Engineer: The target is the transcription factor Pcc1 from Mortierellaceae, possibly a single domain of it, and the binder is a nanobody.

The target sequence is: MAAATTATTTSALSERLTLQIPFPSARLAKIAADVLDVDKDLKPEVSQRLISTQDNILTLDFQTTTLKLLRTVVNSSMEMIQMVVNTMGTFDTEAEA

The starting nanobody is: QVQLQESGGGLVQAGGSLRLSCAVSGIIFSKNPMYWYRQAPGKQRELVAIINKGGFAAYADSAKGRFTISRDNTKNTVYLQMDNLKPEDTAVYYCNAMSGDPDYWGQGTQVTVSS

Predicted starting complex, target first:
């Protein structure tokens, strides 16, 4: 039964996006993934974010109930990645030298 | 009032390239993430690329490796460089800004990729 609705309807996670973010190394991708994993979703019934790495690529899989929520959680994640990258770029360059 | 004006679309052969531009006014451009979407006939509008206020970019799977989003905060303009275009990339392309208010959309620019 499509669109069956009750007073306690569970949300469908129908809006999806997969983002892949390359890092200079696999180590940096893993550090970024670990930092993001601390920021857990408070309402998993309306928003989920799966975090994984493969070599130097960080993959974020988003699923949300609405497009507006998708854009919000994606932008929030990208802001956090930006902060991590800025910090790692400073310290990691010195460590690598 | 927020205004978004896309340009740079056109007809191109498969394997070709196009560069889309979107001039933005009516918001503080440098403080807002910018988005490119596309909508093919009879399909839902889908996200293609995102660039945050700091210039960090991310892409939908369909665009990865072929499209590049960038921004120029001095010109209040966001760009989408599209390479290795395929017929399935045929759509109206829209830029978008999210400011916490209802969505702001331009008129879009048509991209048509012939086989």
């Amino acid at each position: 039964m499509a669109a069956a609705t009750t007073a306690t309807t569970t949300s469908a996670l129908s809006e999806r996006l997969t983002l892949q973010i390359p890092f200079p190394s696999a180590r940096l991708a893993k550090i970024a993934a670990d930092v993001l994993d601390v920021d857990k979703d408070l309402k998993p019934e309306v928003s989920q974010r799966l975090i994984s790495t493969q070599d130097n690529i960080l993959t974020l899989d988003f699923q949300t109930t609405t497009l507006k929520l998708l854009r919000t959680v994606v932008n929030s994640s990208m802001e956090m990645i930006q902060m991590v990258v800025n910090t790692m770029g400073t310290f990691d360059t010195e460590a690598e030298a | 009032q927020v205004q978004l004006q896309e340009s740079g679309g056109g007809l191109v052969q498969a394997g070709g390239s196009l560069r889309l531009s979107c001039a933005v006014s009516g918001i503080i451009f440098s403080k807002n993430p910018m988005y490119w979407y596309r909508q093919a006939p009879g399909k839902q509008r889908e996200l293609v690329a995102i660039i945050n206020k700091g210039g960090f970019a991310a892409y939908a799977d369909s665009a990865k490796g072929r499209f590049t989003i960038s921004r120029d905060n001095t010109k209040n303009t966001v760009y989408l460089q599209m390479d290795n275009l395929k017929p399935e990339d045929t759509a109206v392309y829209y830029c978008n800004a999210m400011s916490g208010d209802p969505d702001y959309w331009g008129q879009g620019t048509q991209v048509t990729v012939s086989s």

Where does it sit?

Analyst: Against a helix running through L67 to V85 and a strand spanning R16 to I21 of the target. Nanobody numbering is sequential along the chain. All structures and outcomes here are predicted, not measured. Each step is compared with the reference, the best design so far.

Engineer: The first step combines Y35F and A58I. Nanobody Y35, in CDR1, lies against target R71, and A58, in CDR2, against L19 and M78. Is affinity gained or lost?

Analyst: The prediction is a large loss, with no reliable pose. Isoleucine may crowd the interface, but the missing hydroxyl at 35 could also matter.

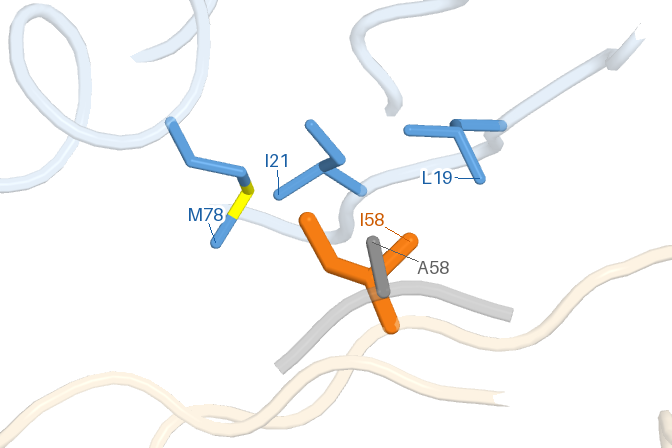
A58I near target L19, I21 and M78, with the old side chain gray, the new one orange and target residues blue. Here and below, any dashes link polar atoms that lie close in one sampled model; the text follows the consensus of the predictions, so the two can differ.

Engineer: Take N52L with D103E. N52, in CDR2, touches target M78 and E79, while D103, in CDR3, forms a salt bridge with R71. Is this a worse binder?

Analyst: Yes, it is predicted to bind worse. The pose is uncertain, and either mutation could be responsible.

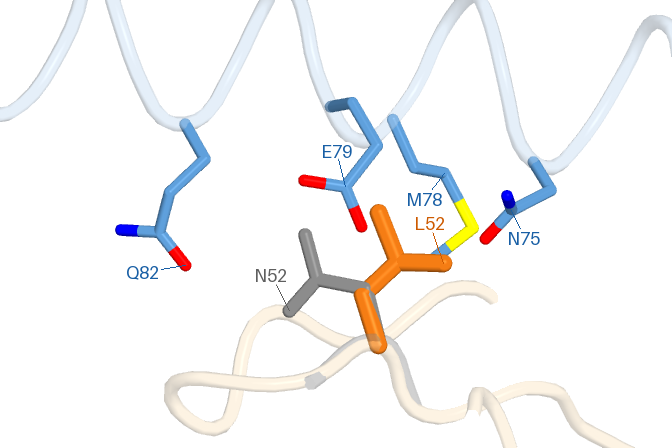
N52L near target N75, M78, E79 and Q82.

Engineer: Assume I50T and F56R, both in CDR2. I50 contacts target V74 and M78, and F56 rests on I21, M78 and I81. Does predicted binding drop?

Analyst: Yes, sharply, and no dependable pose emerges. Both put polar groups against a hydrophobic surface, a plausible cost that cannot be divided between them.

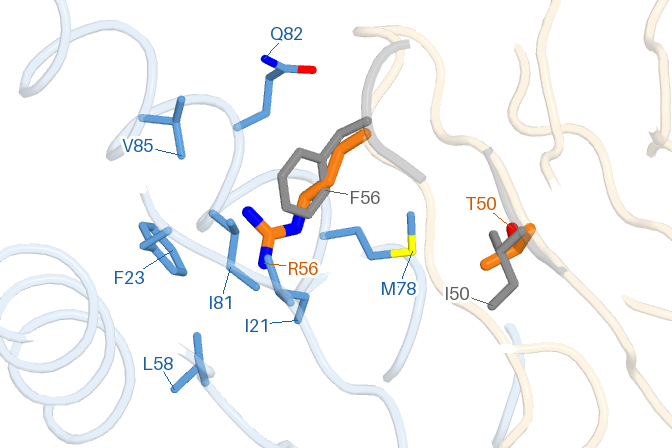
F56R and I50T, with target residues including I21, M78, I81 and V85.

Engineer: Is Y35E, replacing the ring against target R71, likely to strengthen binding?

Analyst: Yes, the predicted gain is large, and this becomes the reference. E35 keeps the contact and adds a salt bridge to R71, so charge pairing probably explains much of it. Elsewhere, nanobody A58 trades M78 for L17, Y59 makes a backbone hydrogen bond with T18, and D61 pairs with R16. Y37 stops packing against R71, and K64 loses its hydrogen bond to Q20.

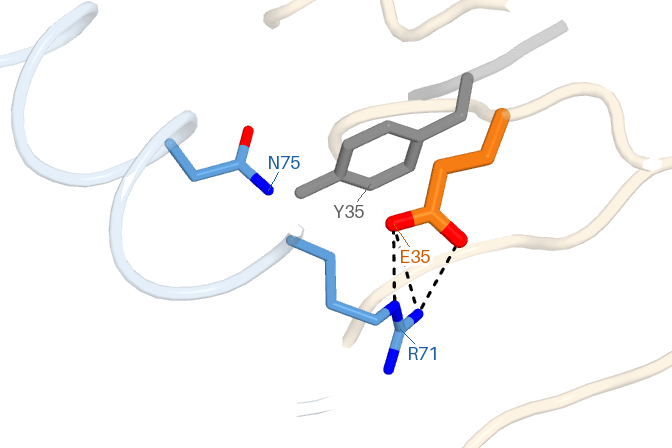
Y35E near target R71 and N75.

Engineer: F56 now touches target I21, M78, I81 and Q82. Does F56Y gain or lose affinity?

Analyst: Neither, by prediction, so the reference stands. Tyrosine covers the same residues, suggesting that the shared ring does the work.

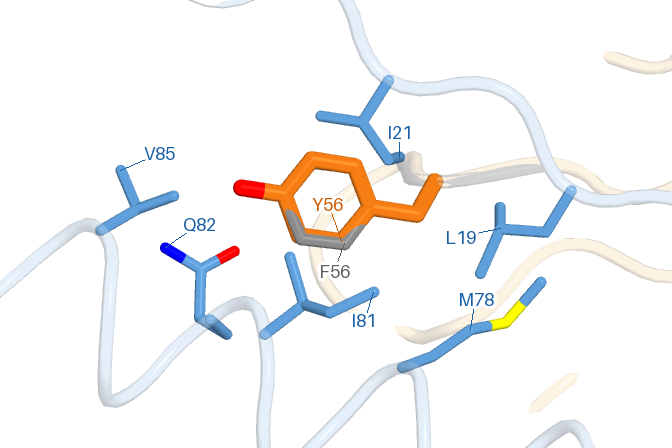
F56Y among target I21, M78, I81 and Q82.

Engineer: Y59, in CDR2, bonds backbone to backbone with target T18. Is the nanobody worse after Y59D?

Analyst: Yes, it is predicted to bind far worse. D59 only grazes L19, and nanobody D61 takes over the T18 bond while losing its R16 salt bridge. Other contacts shift too. The tyrosine may support the segment facing the target strand.

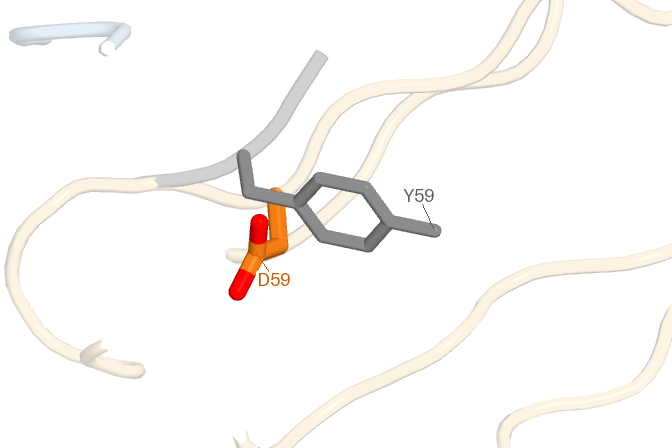
Y59D, with no target residue close enough to be drawn.

Engineer: Assume D103E alone, lengthening the side chain that pairs with target R71. Does predicted binding drop?

Analyst: No, it stays level, and the reference is unchanged. E103 has no lasting target contact, so this salt bridge seems dispensable, at least with E35 present.

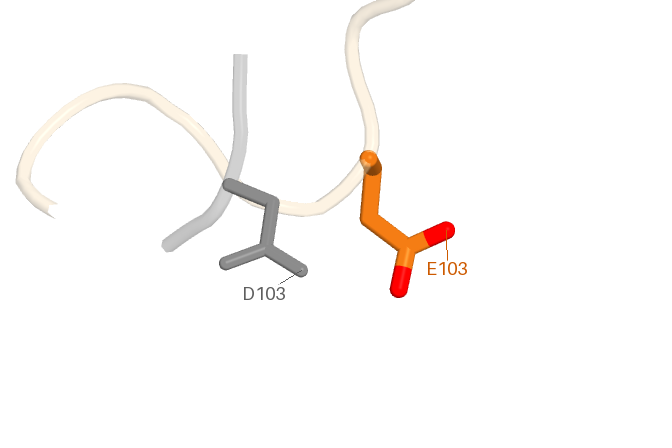
D103E, with no target residue close enough to be drawn.

Engineer: G54, in CDR2, just brushes target Q82. Is G54N likely to strengthen binding?

Analyst: Yes, predicted binding improves, and N54 joins E35 in the reference. Asparagine lies against Q82, probably adding a polar contact surface that glycine cannot offer.

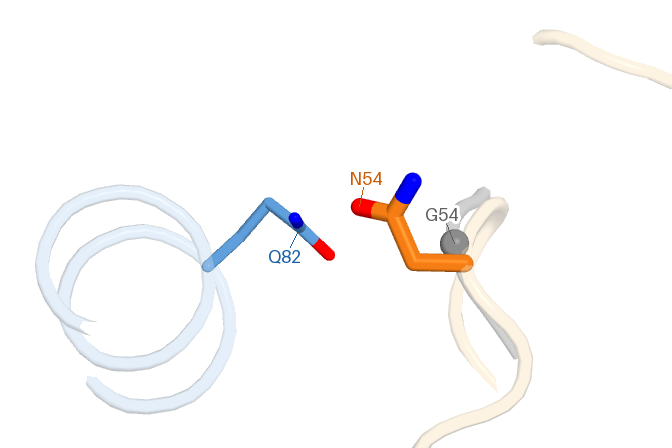
G54N beside target Q82.

Engineer: A58 sits against target L17 and L19. Does A58L gain or lose affinity?

Analyst: It loses heavily in the prediction, with no trustworthy pose. There is probably too little room for leucine, which would also fit the earlier result with isoleucine.

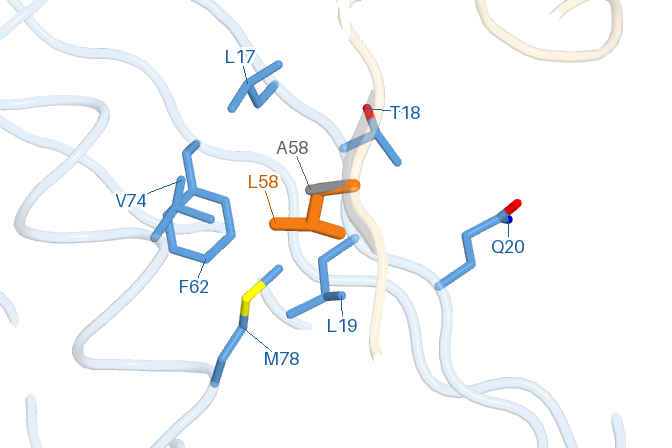
A58L, with target residues including L17, L19, V74 and M78.

Engineer: F56N removes the ring from target I21, M78, I81 and Q82. Is that a worse binder?

Analyst: Yes, far worse in the model. N56 touches I21 and hydrogen-bonds to Q82 but leaves M78 and I81. Nanobody L47 also loses L67, and K64 its bond to T18. A polar bond apparently cannot replace the hydrophobic cover.

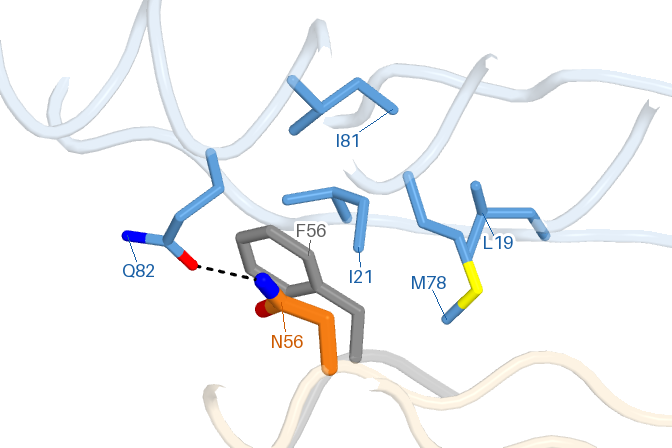
F56N near target I21, M78, I81 and Q82.

Engineer: Assume that same F56N together with N96T, where CDR3's N96 only skims target R71. Does predicted binding drop?

Analyst: Yes, steeply. N56 retains only I21, and T96 still hardly reaches R71. F56N alone was similarly costly, so threonine offers no evident rescue.

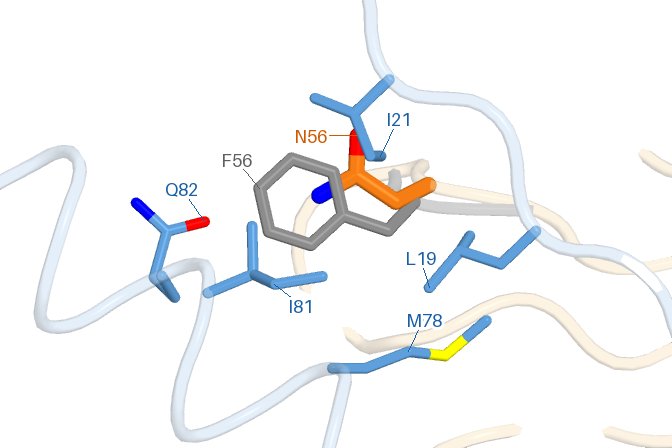
F56N near target L19, I21, M78, I81 and Q82.

Engineer: Take F56Y, on the same hydrophobic patch, with P102V, at a CDR3 position without stable target contact. Is stronger binding likely?

Analyst: Yes, it is predicted to be stronger, and both mutations enter the reference. Y56 keeps the ring's contacts and hydrogen-bonds to Q82, while nanobody N96 bonds to R71. V102 makes no lasting contact. F56Y was neutral earlier, so the new bond may not be the cause.

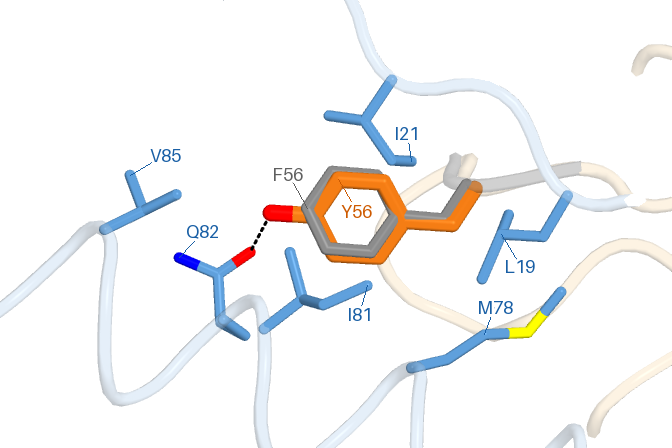
F56Y near target I21, M78, I81, Q82 and V85.

Engineer: N54 rests on target Q82. Does N54L gain or lose affinity?

Analyst: It is predicted to lose affinity. Leucine still touches Q82, so the contacts don't explain it. Asparagine may better suit the polar neighbor or the loop's shape.

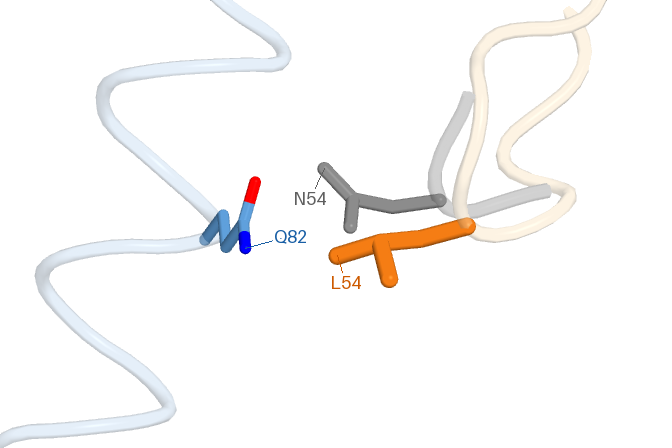
N54L beside target Q82.

Engineer: N96 now hydrogen-bonds to target R71. Is the binder worse after N96L?

Analyst: No, predicted binding is about the same, and the reference keeps N96. Leucine scarcely touches R71, so that bond appears to add little.

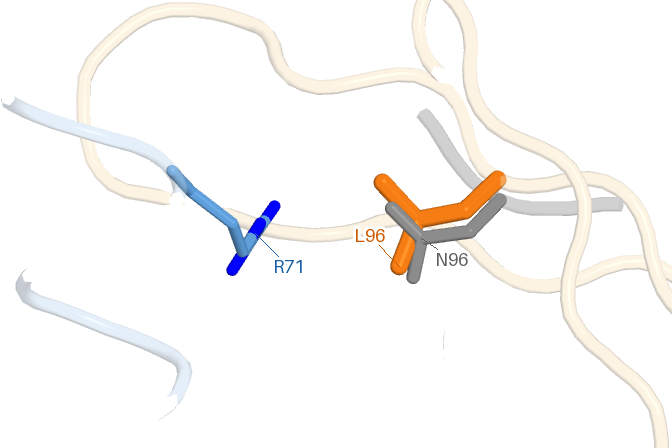
N96L near target R71.

Engineer: Assume Y56F, removing the hydroxyl that bonds to target Q82. Does predicted binding drop?

Analyst: No, it stays level, and Y56 remains in the reference. Phenylalanine keeps the packing without the bond. That points to P102V as the source of the pair's gain, perhaps through CDR3's shape, though its contacts give no explanation.

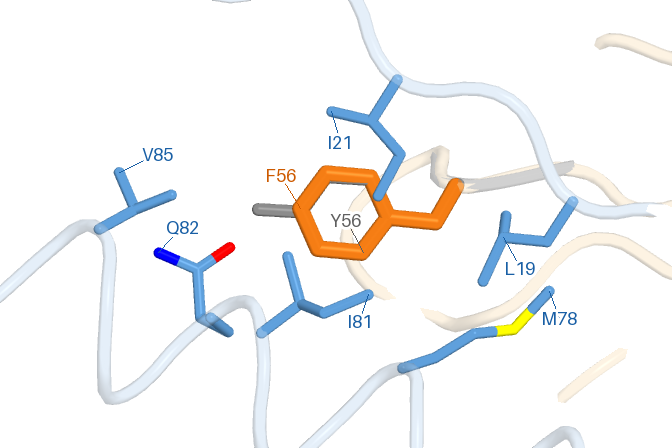
Y56F among target I21, M78, I81 and Q82.

Engineer: N52 touches target M78, while D101, in CDR3, has no regular partner on the target. Are N52V and D101S together likely to strengthen binding?

Analyst: No, predicted binding is much weaker. V52 still touches M78, and S101 stays unengaged. Nanobody I50 gains M78, but Y56 loses it, and the E35 packing on R71 and L47 packing on L67 disappear. Valine may disturb CDR2, though neither mutation is isolated.

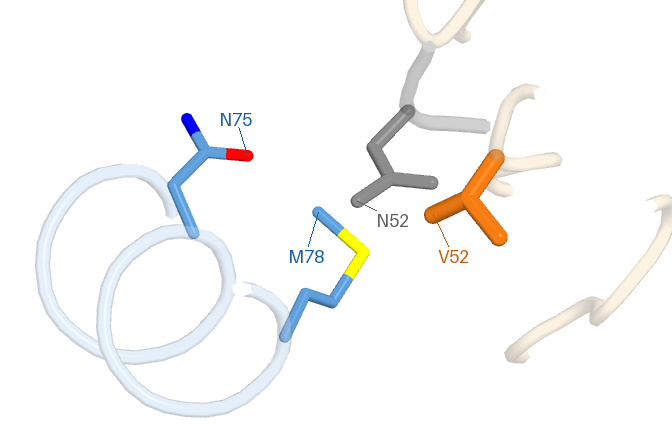
N52V near target N75 and M78.

Engineer: In this reference, Y59 still has its backbone bond to target T18. Does Y59D gain or lose affinity here?

Analyst: It loses predicted affinity, less severely than before. The backbone bond survives, but nanobody K64 loses its hold on T18. Both results suggest that the tyrosine side chain helps position neighboring residues along the strand.

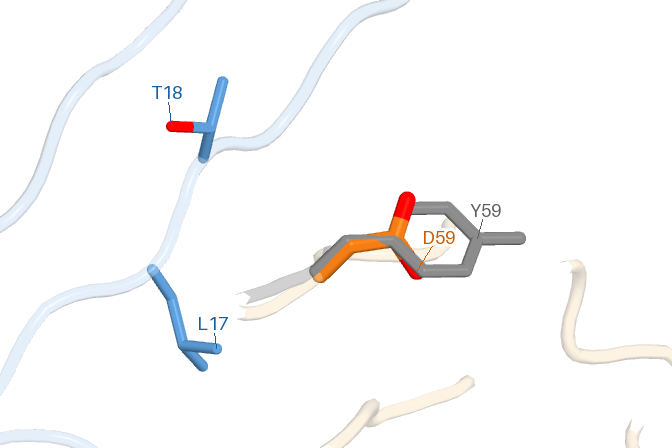
Y59D near target L17 and T18.

Engineer: Which design comes out best overall?

Analyst: The one carrying Y35E, G54N, F56Y and P102V. It is predicted to bind far better than the start, with a confidently modelled interface.

Its sequence is: QVQLQESGGGLVQAGGSLRLSCAVSGIIFSKNPMEWYRQAPGKQRELVAIINKNGYAAYADSAKGRFTISRDNTKNTVYLQMDNLKPEDTAVYYCNAMSGDVDYWGQGTQVTVSS

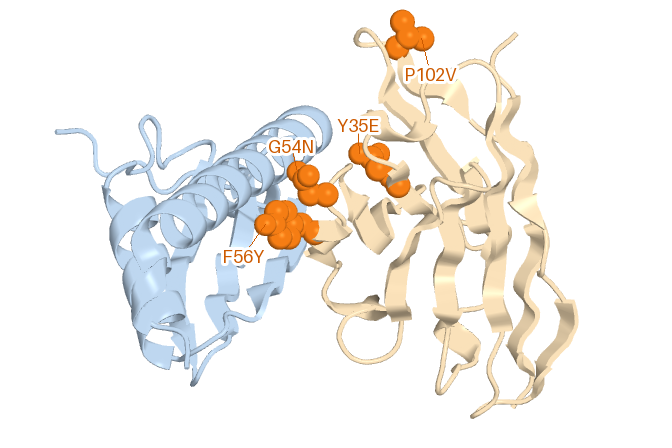
The final complex, with the target pale blue, the nanobody pale orange and the mutated side chains as orange spheres.

Engineer: What does this target want from a binder?

Analyst: The predictions favor glutamate at nanobody position 35 to pair with target R71, and an aromatic ring at 56, phenylalanine or tyrosine, over I21, M78 and I81. They favor asparagine at 54 beside Q82, a small residue at 58 against L17 and L19, and tyrosine at 59, whose backbone bonds to T18. Valine at 102 seems to help indirectly, while 96 and 103 tolerate the single mutations tried.

They disfavor bulk at 58, aspartate at 59, leucine at 54 and a small polar replacement for the ring at 56. Keeping I50 and N52 is also prudent, although their replacements appear only alongside other mutations.